# A minibinder against a single-stranded DNA-binding protein

The surface covered by this 85-residue minibinder consisted mostly of β-strands, with aromatic and aliphatic side chains set among charged ones. It belonged to the target, a single-stranded DNA-binding protein from Allomuricauda.

Target sequence: MSNFRNHVQLIGNIGDEPKVTDLESGKKVCRFPLATNEYYKNAKGQKVQDTDWHNIVAWGKTAEIIEKYTHKGSEIGIIGKLKTRTYEGHDGNQRYVTEIVADEVLLLGNKTNGNQKVQSNSDKPKENGPKADENTAKTGTKDDDANTAKDSKTNG

Starting binder: QQEEARGRRERRARMINRIFDEYADMLDPPEGPYTSQTGWDLEDAAFEAFARFAPEEGLDEEEAESLYEALIEALYRRLRRRRQQ

Backbone model:
């Protein structure tokens, strides 16, 4: 059935180690912040990174996957729904806090050792996006001329 | 059915009271001013207290979700009362 009424899809990085606890019968629940980055060029042609933070809660099997296969910094995708609560601030103004309840998780992982094994059991990881950006950012002074063969071997 | 639903609500209310009693320091909202960050921090604290409490209670997922939601609601009611002081 369509979730068009309340549907969220995000790809981002886990900002702090997921807080996970056990429920009856081995069921789990977890909570963690997720950072989503948007990259664009401003009117002067400069690259800008804009980061938004989201509170994620996952229940059941989704929480189990997150506990087993992710950690702070992991890149994941989630599908879920918004849950918004209101409270009164100190000054009496209404304030809104939005939480996202994740129904599905996609492991987009870095090729971190040991943790990638289970991705093949459930989801197909994306391996190509962030690594390319990281390489570019870290090696931005990379000579266009010389020793590229070494770099290919190291990345290879 | 209605008797079962009332029993669950009463058990949940008792659990909330126990959580506030046991984790009072963790759940004490800061003195004002309350900003957008305050709500974020309070829901994190609510989840932390809930996460420490829930494993010992034998909660199924539905009960646990209801407790978590009710705990946050109770926290926000306490914020409102503090503001009015």
């Amino acid at each position: 059935m369509s979730n068009f009424r309340n549907h969220v899809q995000l790809i981002g990085n886990i900002g702090d180690e997921p807080k996970v606890t056990d429920l009856e019968s081995g069921k789990k629940v977890c909570r963690f912040p997720l950072a989503t980055n948007e990259y664009y060029k401003n009117a002067k042609g400069q690259k800008v990174q804009d980061t938004d933070w989201h509170n994620i809660v996952a229940w059941g099997k989704t929480a189990e996957i997150i506990e087993k296969y992710t950690h702070k910094g992991s890149e994941i995708g989630i599908i879920g729904k918004l849950k918004t609560r209101t409270y009164e601030g100190h000054d009496g103004n209404q304030r809104y806090v939005t939480e996202i309840v994740a129904d599905e998780v996609l492991l987009l992982g870095n090729k971190t050792n040991g943790n990638q094994k289970v991705q093949s059991n459930s989801d197909k990881p994306k391996e190509n996006g962030p690594k390319a950006d990281e390489n570019t950012a870290k090696t931005g002074t990379k000579d266009d001329d010389a020793n590229t063969a070494k770099d290919s071997k190291t990345n290879g | 059915q209605q008797e079962e639903a009332r029993g669950r609500r009463e058990r949940r209310a008792r659990m909330i009271n126990r959580i506030f009693d046991e984790y009072a320091d963790m759940l004490d909202p800061p003195e004002g001013p309350y900003t957008s960050q305050t709500g974020w921090d309070l829901e994190d604290a609510a989840f932390e207290a809930f996460a420490r409490f829930a494993p010992e209670e034998g909660l199924d997922e539905e009960e646990a979700e209801s407790l978590y939601e009710a705990l946050i609601e109770a926290l926000y009611r306490r914020l409102r009362r503090r503001r009015q002081q």

All structures and outcomes were computed, with each effect judged at the predicted interface and none measured. Each variant was made from the parent sequence, meaning the best design up to that point.

## Around target Y87 and R31

The predicted outcome of T35V/Y68F/Y76H was a large loss of binding. Without its hydroxyl, binder residue 68 gave up hydrogen bonds to target R31 and E99. Binder V35 left target Y87, H76 no longer reached target R85, and the pose shifted. Any of these changes could have contributed.

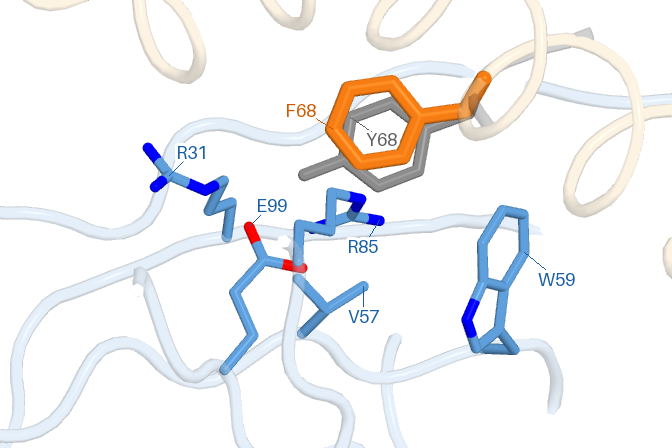
Y68F near target R31, W59 and E99, with the old side chain gray, the new one orange and target residues blue. The close-ups each come from a single predicted structure, whose polar contacts are dashed; only those that persist from model to model count as bonds in the text.

The G39N variant was predicted to bind less tightly than the parent sequence. The backbone hydrogen bonds from binder positions 35 and 39 to target Y87 disappeared as the pose moved. This part of helix 2 may have had little room for a side chain.

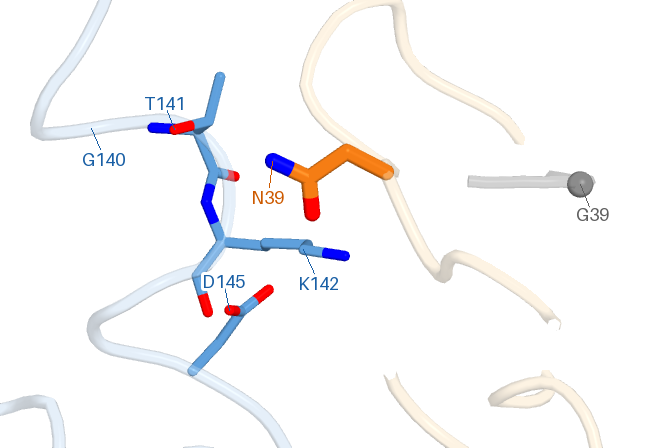
G39N, with the old binder laid onto the new pose, near target G140, T141, K142 and D145.

In the model, T35S/F47E/L79M seemed to bind far less strongly. Binder F47 had rested against target K19, V29, C30 and R31, where a carboxylate would probably replace a nonpolar ring poorly. However, the variant could not be placed reliably, and its other mutations both altered residues that had touched target Y87.

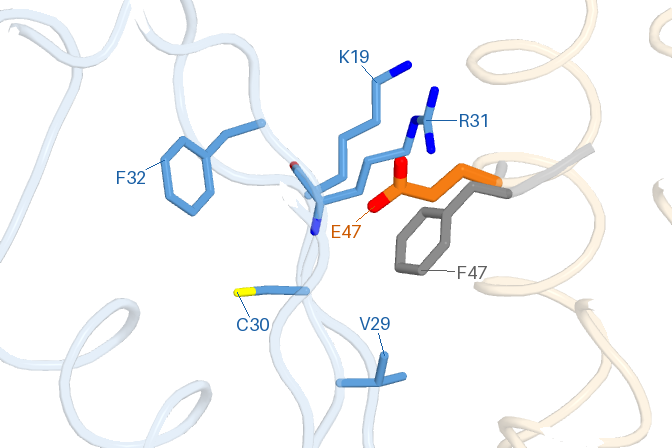
F47E, laid onto the parent's pose, beside target K19, V29, C30 and R31.

Y76H alone was expected to leave the binder attached less tightly. The tyrosine in helix 3 had spanned target R85 and Y87, whereas the smaller histidine reached only Y87. Binder T35 and G39 also lost their hydrogen bonds to Y87, suggesting that the larger ring steadied this region.

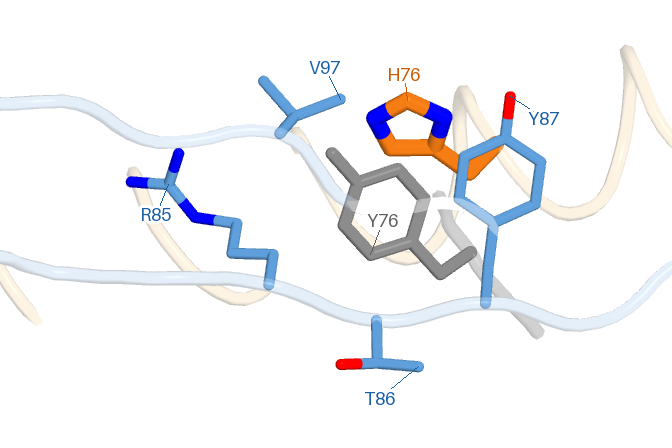
Y76H beside target R85 and Y87.

E43D lowered the computed affinity. Binder E43 had formed salt bridges with target R31 and R85. Aspartate, shorter by one methylene, formed neither but stayed near target E99, so it probably kept a repulsion while losing the compensating attractions.

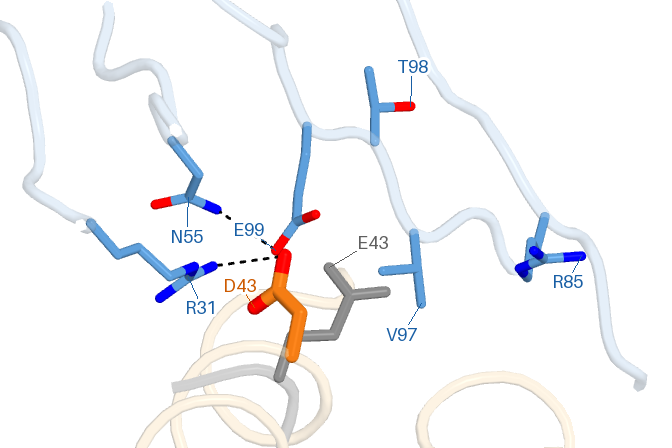
E43D among target R31, R85, V97 and E99.

For F47I, the predicted result was a large loss of engagement. No reliable pose emerged, so the new contacts were unknown. Since isoleucine is also hydrophobic, the patch around target V29 and R31 appeared to need the reach or flat shape of phenylalanine.

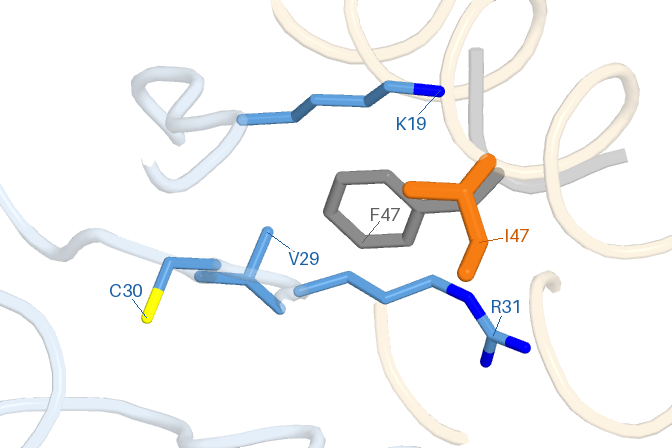
F47I, laid onto the parent's pose, beside target K19, V29, C30 and R31.

## Around target W59 and R85

The modelled E61Q/E65S/R80P complex held together about as tightly as that of the parent sequence, which was retained. Binder Q61 and S65 lay against target W59 as the glutamates had, suggesting that this contact did not require acids. Binder position 80 stayed peripheral, grazing target H90 instead of E88.

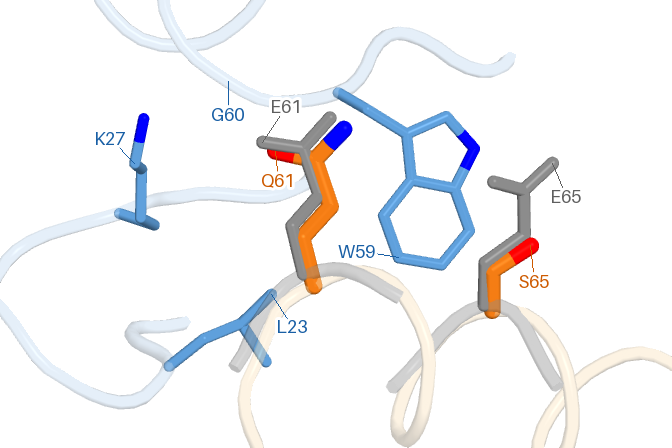
E61Q and E65S near target L23, K27 and W59.

The I72F variant appeared to bind less strongly in the prediction. Both side chains touched target R85, but binder P33, Y34 and T35 lost contacts with target H90, G89 and Y87, respectively. The bulkier ring may have disturbed that binder loop indirectly.

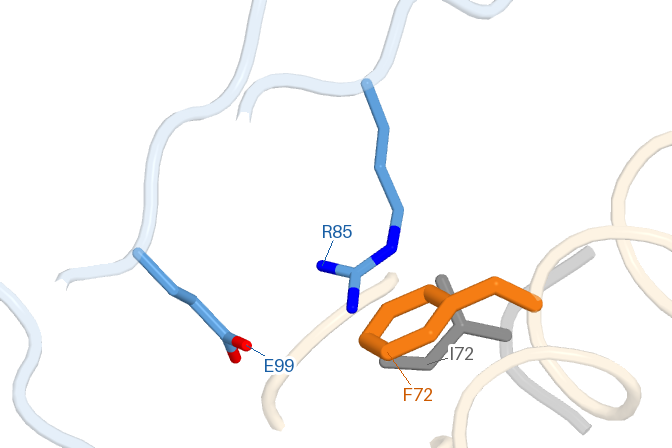
I72F beside target R85 and E99.

E43D/D44N/E61D left the binder with a much weaker predicted grip. Binder D43 again lacked the salt bridges to target R31 and R85, and neutral N44 offered R31 a hydrogen bond in place of an ion pair. Binder D61 traded target W59 for a salt bridge with K27, which apparently did not compensate.

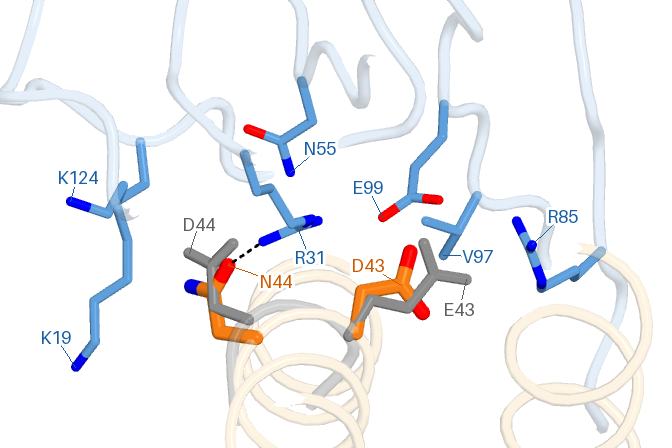
E43D and D44N near target R31, R85 and E99.

E65R raised the predicted affinity and was carried forward. Like the glutamate, binder R65 lay against target W59, while binder E43 gained packing with target R85. An arginine beside an indole ring can form a cation–π interaction, a plausible explanation that the contacts alone did not establish.

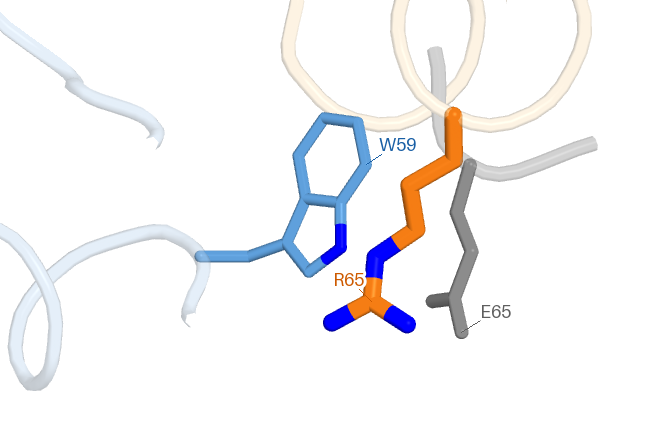
E65R beside target W59.

The computed outcome of Y34H/E43D/R65Q was a large loss relative to the new parent sequence. Binder H34 let go of target G89 and R95, and D43 paired with target R31 instead of R85. Binder Q65 still met target W59, but without a positive charge. The individual costs could not be separated.

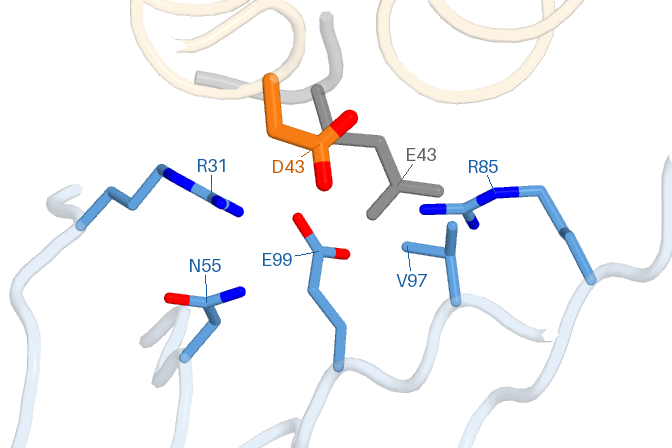
E43D near target R31, N55, R85 and E99.

The W40E/L59V/E69D variant was predicted to form a tighter complex and became the parent sequence. Binder W40 had covered target W53, H54, N55 and V97, whereas E40 only skimmed the surface. Binder V59 kept the backbone hydrogen bond to target E24, and D69 paired with target K83 as well as R85. That added salt bridge may have helped, although no mutation was tested alone.

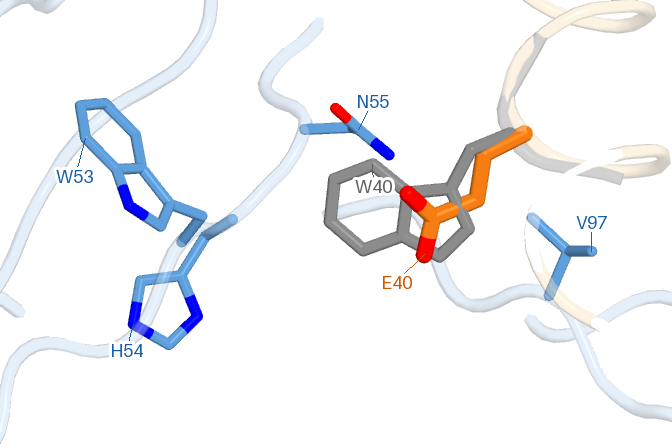
W40E beside target W53, H54, N55 and V97.

## Around target E24 and V29

According to the model, G58P/D60S/Y76M bound far less strongly. Binder loop positions 58 and 60 lost their faint contacts with target E24. Binder M76 kept target Y87 but lost R85, as histidine had. Both a stiffer loop and the missing ring were possible causes.

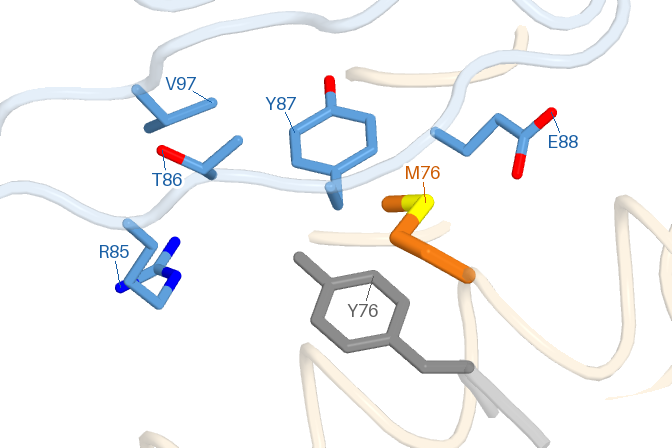
Y76M near target R85, Y87 and V97.

G58P by itself was expected to leave binding much weaker. The proline settled against target E24, while binder D69 lost its salt bridge to target K83. These changes hardly explained so large an effect; the loop may have needed backbone angles open to glycine but closed to proline.

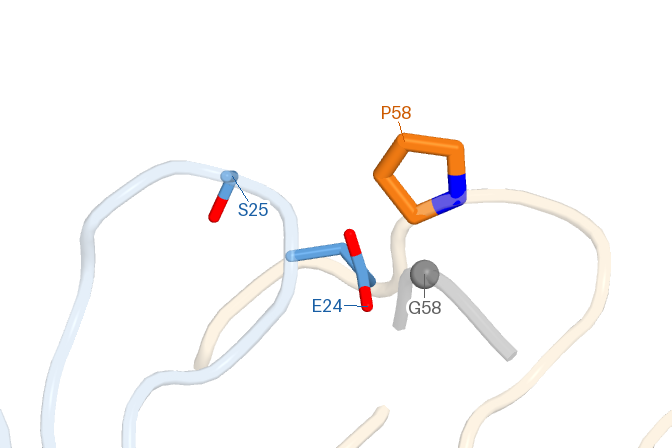
G58P beside target E24 and S25.

F47Y/R65K/R83Y sharply lowered the predicted affinity and gave no trustworthy pose. It added a hydroxyl to the ring facing target V29, replaced the arginine on target W59, and removed the charge that had paired with target E88. The result fitted a strict preference for binder F47 without isolating it.

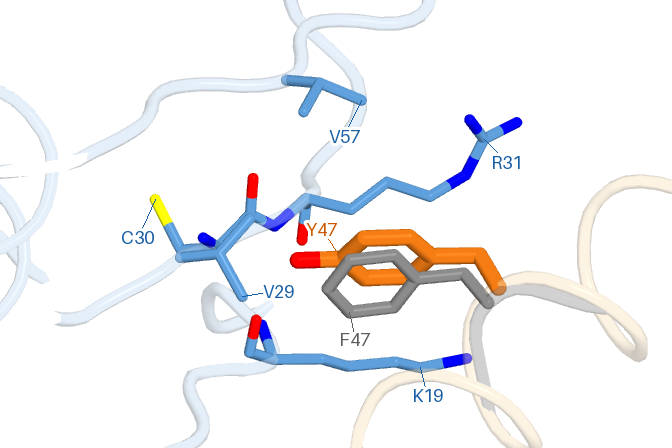
F47Y, laid onto the parent's pose, near target K19, V29, R31 and V57.

The predicted effect of E40Q/D60S/E61D on engagement was a loss. Binder positions 40 and 60 remained marginal. Binder D61 left target W59 for a hydrogen bond with S25 and a salt bridge with K27, and binder D69 lost target K83. The new polar contacts may have been worth less than those surrendered.

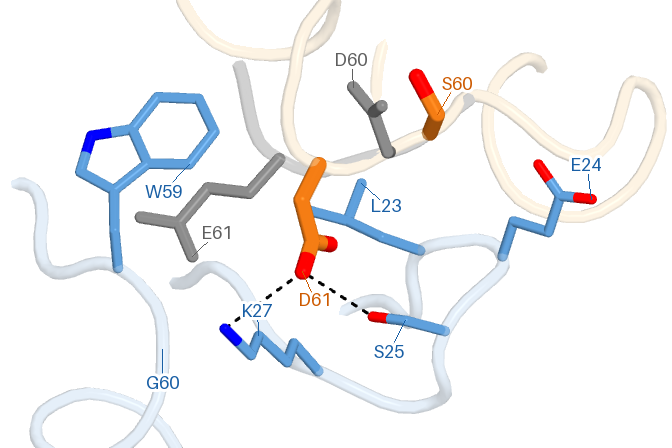
E61D and D60S near target E24, S25, K27 and W59.

## The interface as a whole

The best design carried W40E/L59V/E65R/E69D. It was predicted to bind far better than the starting binder, with a confidently modelled interface.

Final binder: QQEEARGRRERRARMINRIFDEYADMLDPPEGPYTSQTGEDLEDAAFEAFARFAPEEGVDEEEARSLYDALIEALYRRLRRRRQQ

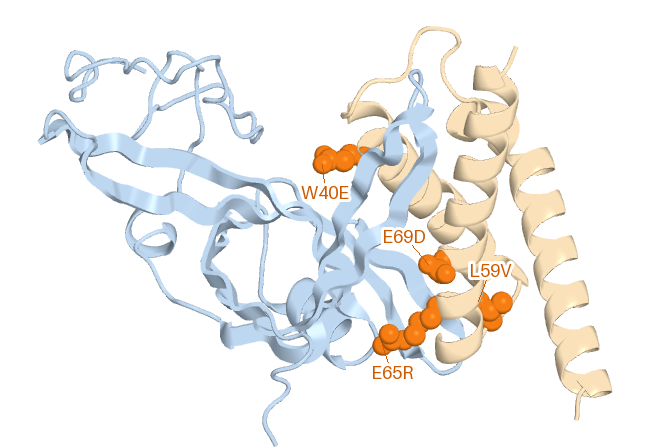
The final complex, with the target pale blue, the binder pale orange and side chains that differ from the start as orange spheres.

The predictions favored a binder with aromatic side chains fitted to the target's strands. The clearest cases were F47, on the patch formed by target K19, V29, C30 and R31, and Y76, across target R85 and Y87. Binder Y68 supplied hydrogen bonds to target R31 and E99, although it was changed only alongside other residues.

Around these rings, the models favored acids facing the target's basic residues: the longer glutamate at binder position 43 for R85 and, on less direct evidence, D44 for R31 and D69 for K83 and R85. Beside target W59, arginine served better than glutamate at position 65. Tryptophan at position 40 was dispensable, at least in combination with L59V/E69D.

The predictions also favored keeping binder G39, G58 and I72. The changes they argued against were asparagine at 39, proline at 58, phenylalanine at 72, a shortened acid at 43 and possibly at 61, and every replacement tried for F47 or Y76.